The surface covered by this binder lay across several strands of a DUF551 domain-containing protein from Pseudomonas and extended onto a proline-rich loop. It offered aromatic and aliphatic side chains, backbone groups available for hydrogen bonding, and scattered charges.

Target sequence: MSEWIKCSDRLPETPVNSDTTFIVAVYRSRTYKTYVFAAEWLNEKLLNTDDDEQPEEGTPFTGWYSLEPHDDFDEYWMPLIDSGSGDEVTHWQPMPSPPGTQP

Starting sequence of the 82-residue minibinder: MPRRRRGRYRLRVYYEYDEDGDIMFELRVSLDLSLEQAKAVVDVFKEFYEEQGYDVEKVEEEEDDDYLDVVYYARERRRRRR

Structure prediction before any mutation:
Amino acid sequence: MSEWIKCSDRLPETPVNSDTTFIVAVYRSRTYKTYVFAAEWLNEKLLNTDDDEQPEEGTPFTGWYSLEPHDDFDEYWMPLIDSGSGDEVTHWQPMPSPPGTQP
Amino acid sequence: MPRRRRGRYRLRVYYEYDEDGDIMFELRVSLDLSLEQAKAVVDVFKEFYEEQGYDVEKVEEEEDDDYLDVVYYARERRRRRR
């Protein structure tokens, strides 16, 4: 049974100021193919930026991100989709249940 | 108490492409998933590419108590000739 949800139909419903891992399908315009990734959905998550005008409490971000390891920072969030690329997150689904949990 | 890890990743995916456009992908599962959940994730990826019309073959697997790393090769089925 398919569990893919179209982003055009709805996006994940998650707590404010959270990041949650989902499985996503991403269309890449350069290859005309769809690839599957693990990615984080941020819902108004407060993050610090290098912007001089940043509020002390941080700036909220919403969307699909990847948490990257970085030697200089504790957390480094990268947008999953490069601006202007033509790529698109088309579908998402929750992390699957382990097979041993089926009746 | 075991020491807490700073890792936020439960699954990382790396892609490589050969000159024919076939896809090789590697799934590396970190400590935050059970081995059984990791295998369920692998099944989702495999089924996705099979539904897209690829023949998916596992070419490498490494498994430890807290670690799963699998490599798949997805070959397009367009190679049939008449």
């Amino acid at each position: 049974m398919s569990e893919w949800i179209k982003c055009s139909d709805r996006l994940p419903e998650t707590p404010v100021n959270s990041d949650t891992t989902f499985i996503v399908a991403v269309y890449r315009s350069r290859t005309y193919k769809t690839y599957v990734f693990a990615a984080e959905w941020l819902n108004e998550k407060l993050l610090n930026t290098d912007d001089d005008e940043q509020p002390e409490e941080g700036t909220p971000f919403t969307g699909w991100y990847s948490l990257e390891p970085h030697d200089d920072f504790d957390e480094y969030w990268m947008p999953l989709i490069d601006s202007g690329s033509g790529d698109e997150v088309t579908h998402w689904q929750p992390m699957p249940s382990p097979p041993g949990t089926q009746p | 108490m075991p020491r807490r890890r700073r890792g936020r990743y439960r699954l990382r995916v790396y892609y490589e492409y050969d000159e024919d456009g076939d896809i090789m992908f590697e799934l590396r599962v970190s400590l935050d998933l059970s081995l059984e959940q990791a295998k369920a994730v692998v099944d989702v990826f495999k089924e996705f590419y099979e539904e897209q019309g690829y023949d998916v073959e596992k070419v490498e697997e490494e498994e430890d108590d807290d670690y799963l790393d699998v490599v798949y090769y997805a070959r397009e089925r367009r190679r049939r000739r008449r």

The binder's first helix and second strand made most of the initial contacts, notably with target residues Lys33 to Ala38 and Met95 to Pro99. Each step made substitutions in the current lead, meaning the best design so far, and was judged against it. All structures and outcomes described here were predicted by computation, and none was measured experimentally.

The first step changed binder Val44 to Leu and Tyr49 to His, and predicted affinity for the target was greatly reduced. From the first helix, Val44 had rested against target Ile23, while Tyr49 had hydrogen-bonded to the backbone of target Val36. The variant could not be placed reliably. Leucine may have crowded its site, or the shorter histidine may have missed the backbone, but the effects were not separated.

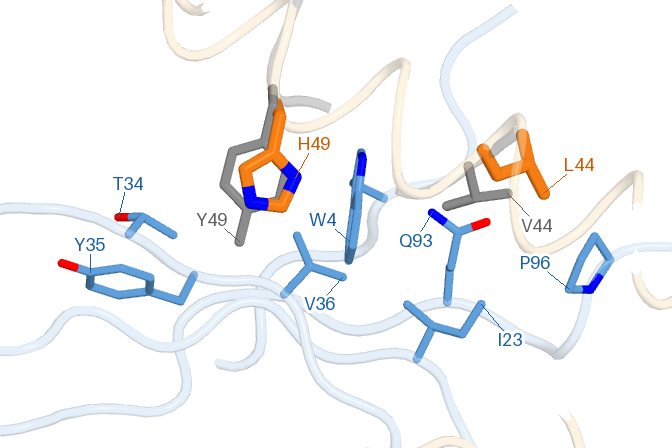
Binder Val44 to Leu and Tyr49 to His, laid onto the earlier pose near target Ile23 and Val36, with old side chains gray, new ones orange and target residues blue. Throughout, dashed lines are the polar contacts of just the one model drawn; the discussion ignores those that don't recur across predictions.

Changing binder Phe48 to Ile yielded a design expected to grip the target far less firmly. The ring of this helix residue had lain against target Trp4, Thr34, Tyr35 and Val36, and without it no dependable binding arrangement emerged. A smaller, branched side chain probably could not span so broad a patch.

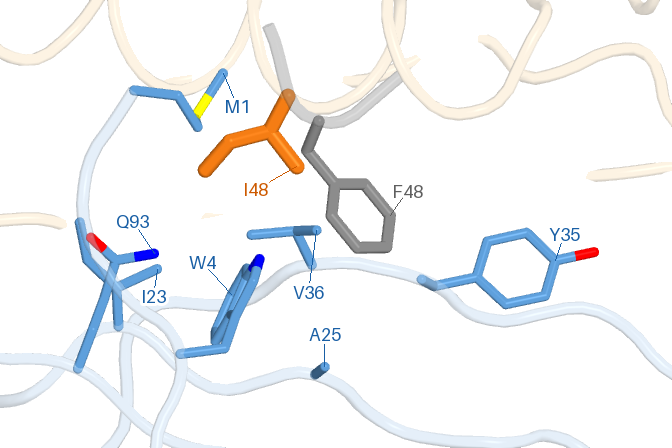
Binder Phe48 to Ile, with target Trp4, Ile23, Tyr35 and Val36.

Following the substitution of binder Glu36 to Ala, computed affinity was roughly maintained. The glutamate, on the first helix, had contacted target Pro99, whereas alanine only grazed Pro98 and Pro99. Target Ile23 also exchanged binder Val44 for Phe45 as a partner. The glutamate apparently contributed little, and the starting design remained the current lead.

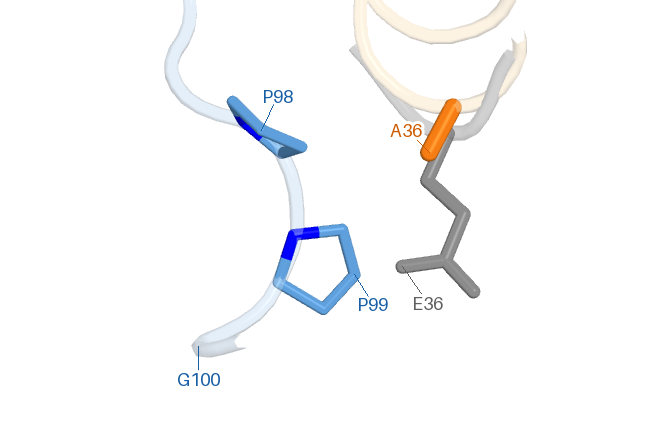
Binder Glu36 to Ala beside target Pro98, Pro99 and Gly100.

After binder Leu11 to Phe and Phe45 to Tyr, modelled affinity was reduced. Position 11, on the second strand, still met target Ala38. Tyr45 kept the helix's contacts with target Val36 and Phe37, reached Ile23 and hydrogen-bonded to the Ala38 backbone. These and other gains did not explain the decline, although burying a hydroxyl can cost more than its hydrogen bond repays.

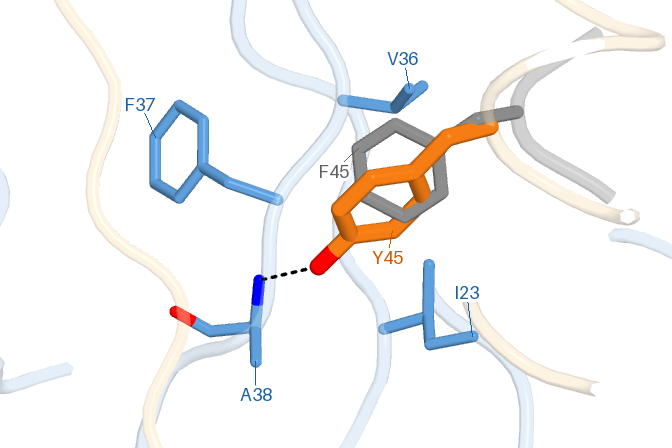
Binder Phe45 to Tyr among target Ile23, Val36, Phe37 and Ala38.

Changing binder Tyr17 to Glu gave a design predicted to hold the target more firmly. On the second strand, tyrosine had leaned against target Tyr35. Glutamate hydrogen-bonded to that residue and formed a salt bridge with target Lys33, suggesting that a complementary charge suited this site better than a ring. Binder Arg12 also gained contact with target Pro69. Glu17 was carried forward.

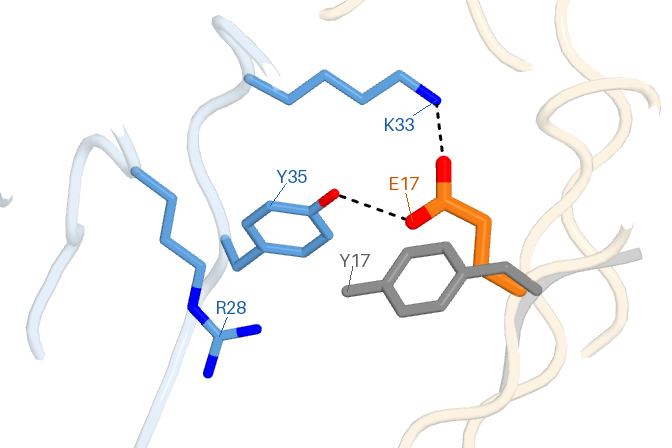
Binder Tyr17 to Glu, with target Arg28, Lys33 and Tyr35.

Following binder Tyr9 to Val, Val41 to Tyr and Phe48 to Ile, predicted affinity decreased sharply. In the current lead, loop residue Tyr9 had no persistent partner, Val41 touched target Pro96, and Phe48 covered target Trp4, Thr34 and Val36. The variant's position on the target was uncertain. Ile48 had already been damaging alone and could account for the result, leaving the other substitutions unresolved.

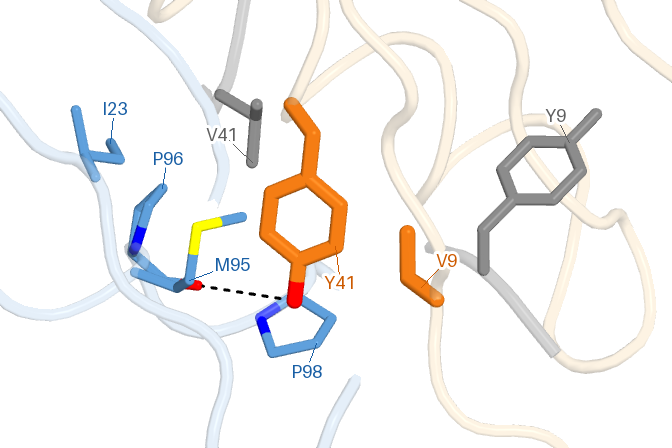
Binder Val41 to Tyr and Tyr9 to Val, with target Ile23, Met95, Pro96 and Pro98.

After binder Glu17 to Lys, computed affinity was much reduced. The salt bridge to target Lys33 and the hydrogen bond to target Tyr35 disappeared, and lysine found no lasting partner. Reversing the charge presumably replaced attraction with repulsion, supporting an electrostatic reading of glutamate's advantage.

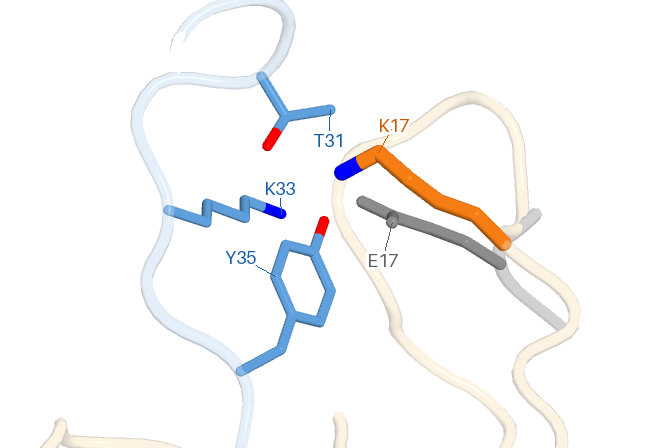
Binder Glu17 to Lys near target Thr31, Lys33 and Tyr35.

Changing binder Leu33 to Val produced a design expected to grip less firmly. This loop leucine had only brushed target Met95, and the shorter valine made no consistent contact. Reach may have mattered, but so faint a contact explained the loss poorly.

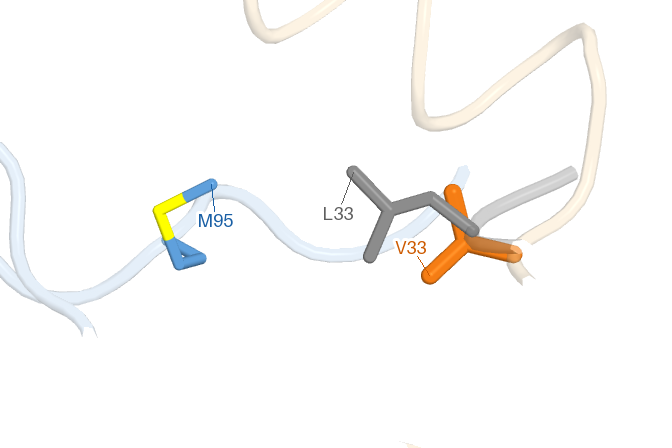
Binder Leu33 to Val beside target Met95.

With binder Gln37 to Phe and Phe45 to Leu, both in the first helix, modelled affinity fell steeply. The new ring lay along target Met95, Pro96 and Pro98 but could not reproduce glutamine's hydrogen bond to the Pro96 backbone. Leu45 retained target Val36 and lost target Phe37. Hydrogen bonds from binder Tyr15 and Tyr54 also vanished, so the disturbance appeared to spread beyond the substituted sites.

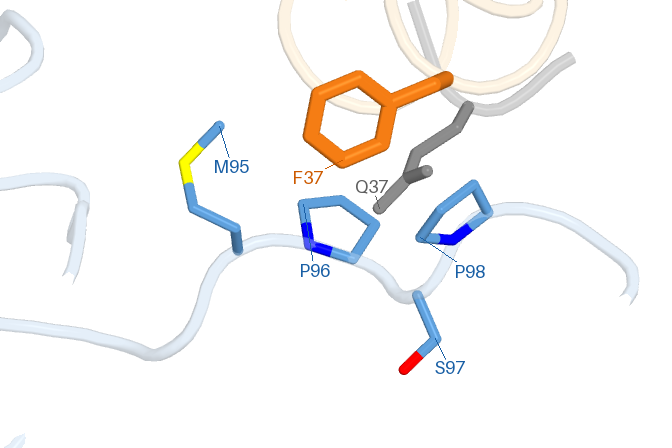
Binder Gln37 to Phe alongside target Met95, Pro96, Ser97 and Pro98.

After binder Arg8 to Tyr, Tyr15 to Phe and Phe45 to Leu, predicted affinity was greatly reduced. Loop residue Arg8 had formed a salt bridge with target Glu75. Strand residue Tyr15 had contacted target Tyr35 and Phe37 and hydrogen-bonded to the Val36 backbone, while Phe45 had covered target Val36 and Phe37. No trustworthy complex emerged. The recurrence of Leu45 made it a suspect, without isolating it.

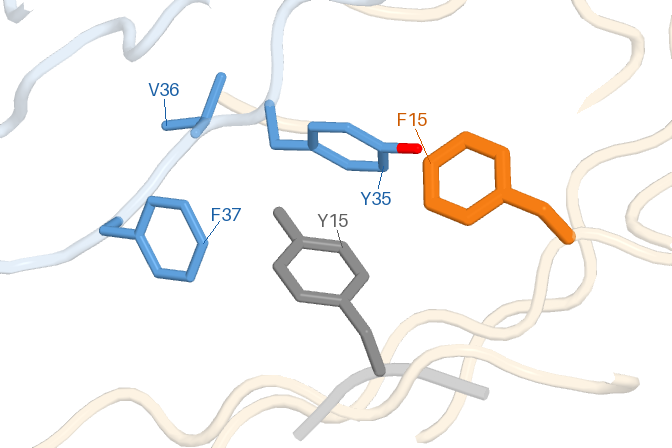
Binder Tyr15 to Phe, laid onto the earlier pose, with target Tyr35, Val36 and Phe37.

Changing binder Arg3 to Tyr, Arg10 to Tyr and Glu47 to Arg yielded a design predicted to grip more firmly. On the first strand, Arg3 had lacked a stable partner. Tyr3 lay against target Asn48, Thr49 and Tyr76 and made a backbone-to-backbone hydrogen bond with Asn48. Nearby, binder Met1 gained target Tyr76 and Met78, and binder Pro2 gained target Leu47.

Binder position 10 stayed in only glancing contact, while position 47 traded a hydrogen bond to target Ser2 for a light touch on target Met1. Anchoring of the binder's amino terminus was therefore the likeliest explanation, though no substitution was tested alone. All three passed into the current lead.

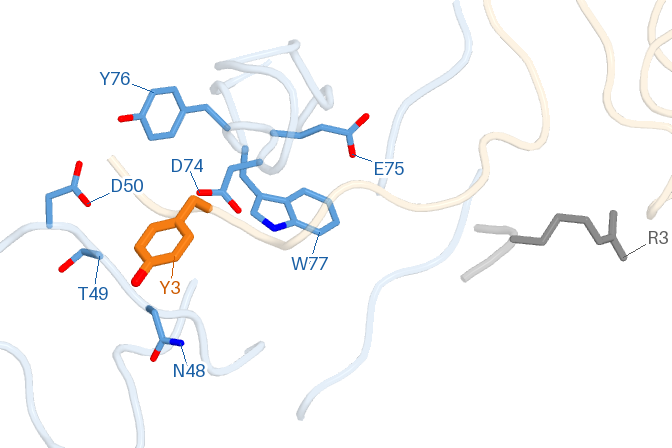
Binder Arg3 to Tyr, with the old binder laid onto the new pose, near target Asn48, Thr49 and Tyr76.

Following binder Tyr3 to Leu, Gly21 to Tyr and Gln37 to Tyr, computed affinity decreased greatly. The binder shifted on the target, and Leu3 lost the tyrosine's contacts as Met1 and Pro2 lost their recent gains. Position 21, on the third strand, gave up its backbone hydrogen bond to target Lys33. Tyr37 still bonded to the backbone of target Pro96, which pointed tentatively to the other two substitutions.

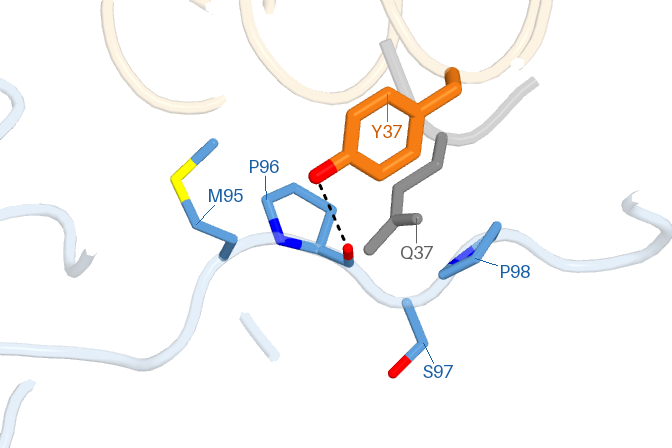
Binder Gln37 to Tyr beside target Met95, Pro96, Ser97 and Pro98.

After binder Tyr9 to Lys, Gln37 to Met and Phe48 to Leu, modelled affinity was far lower. Tyr9 had by now engaged target Leu67 and Glu75; lysine kept only Leu67, bonding to its backbone. Met37 touched target Pro98 and Pro99 but lacked the hydrogen bond to Pro96. Leu48 reached target Trp4 and Val36 but no longer Thr34, again suggesting that an aliphatic chain covered this patch incompletely. Any of these losses could have contributed.

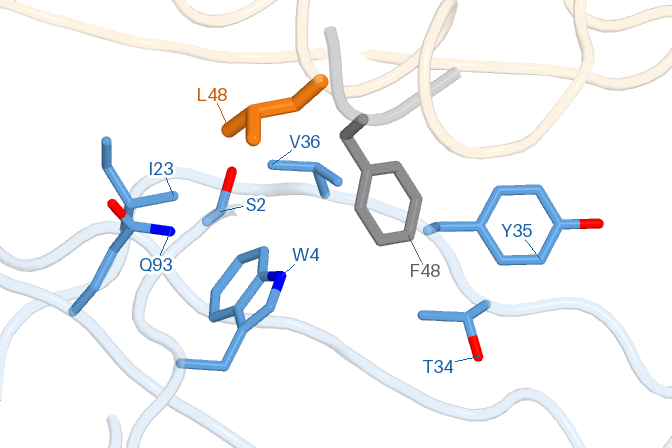
Binder Phe48 to Leu among target Trp4, Thr34, Tyr35 and Val36.

Changing binder Arg4 to Tyr, Phe45 to Leu and Glu76 to Asp gave a design expected to hold far less firmly. From the first strand, Arg4 had contacted target Leu67 and Trp77 and engaged Glu75 through both a salt bridge and a backbone hydrogen bond. Tyrosine scarcely reached Glu75. Leu45 kept target Val36 but lost Ile23 and Phe37. On the binder's fifth strand, Asp76 lost the salt bridge to target Lys33, plausibly for want of length. Binder Met1 and Pro2 also lost contacts.

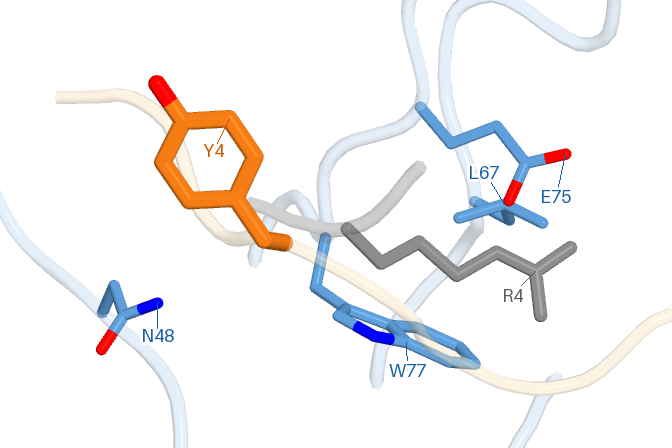
Binder Arg4 to Tyr, with target Asn48, Leu67, Glu75 and Trp77.

Following binder Met1 to Leu and Tyr15 to Met, predicted affinity increased. Leu1 preserved the terminal contacts with target Tyr76 and Met78. Met15 stayed against target Tyr35 and Phe37, although it gave up Val36 and the hydrogen bond to its backbone. Along the same strand, binder Leu11, Val13 and Glu17 gained close contact with target Met95, Ala38 and Tyr35, respectively. Flexible methionine may have let the strand settle, but the credit belonged to the pair, and both were kept.

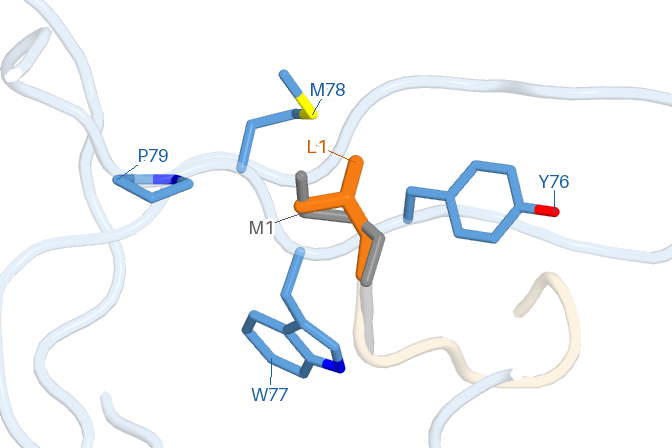
Binder Met1 to Leu near target Tyr76, Trp77, Met78 and Pro79.

After binder Ala40 to Phe and Val41 to Ala, computed affinity was severely reduced. Both helix residues had rested on target Pro96, with Val41 also meeting Met95, and the variant had no well-defined placement. Added bulk at one site and a cavity at the next may have spoiled the fit against the rigid proline.

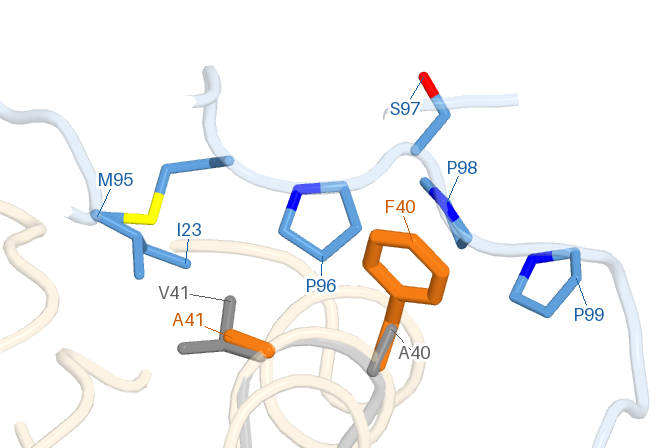
Binder Ala40 to Phe and Val41 to Ala, laid onto the earlier pose, near target Met95, Pro96 and Pro98.

The best design overall carried Met1 to Leu, Arg3 to Tyr, Arg10 to Tyr, Tyr15 to Met, Tyr17 to Glu and Glu47 to Arg. Its interface was modelled with confidence, and it was predicted to bind far better than the starting design.

Final sequence: LPYRRRGRYYLRVYMEEDEDGDIMFELRVSLDLSLEQAKAVVDVFKRFYEEQGYDVEKVEEEEDDDYLDVVYYARERRRRRR

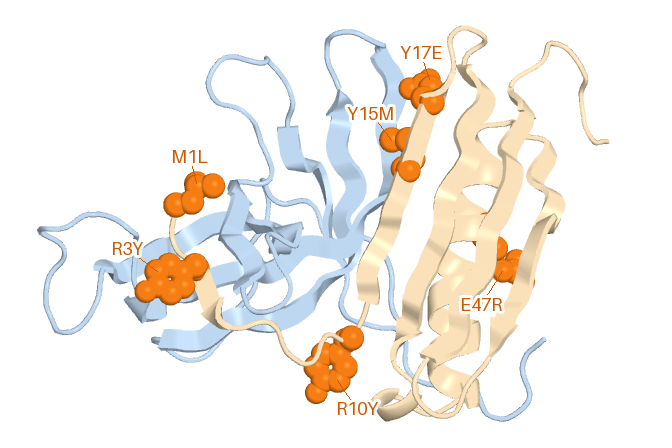
The whole final complex, with the target pale blue, the binder pale orange and side chains that differ from the start as orange spheres.

The predictions favored a binder helix with phenylalanine at positions 45 and 48, covering the target patch formed by Trp4, Ile23 and Thr34 to Phe37. Against the proline-rich loop they favored retaining binder Leu33, the compact Ala40 and Val41, and a hydrogen-bond donor such as Gln37, while Glu36 was dispensable. Target Lys33 was best met by glutamates at binder positions 17 and 76, and target Glu75 by Arg4. Binder Met15 suited target Tyr35 and Phe37, and a nonpolar amino terminus with Tyr3 extended the interface around target Asn48 and Tyr76.

The clearest things to avoid, each tested alone, were lysine at binder position 17, isoleucine at 48 and, less severely, valine at 33. Leucine at 45, bulk at 40 or 41, and replacement of Tyr3, Arg4, Gly21 or Gln37 appeared only in unfavorable combinations, so the evidence against each was weaker. Overall, the predictions favored keeping the helix's aromatic core intact and matching charge and shape around it.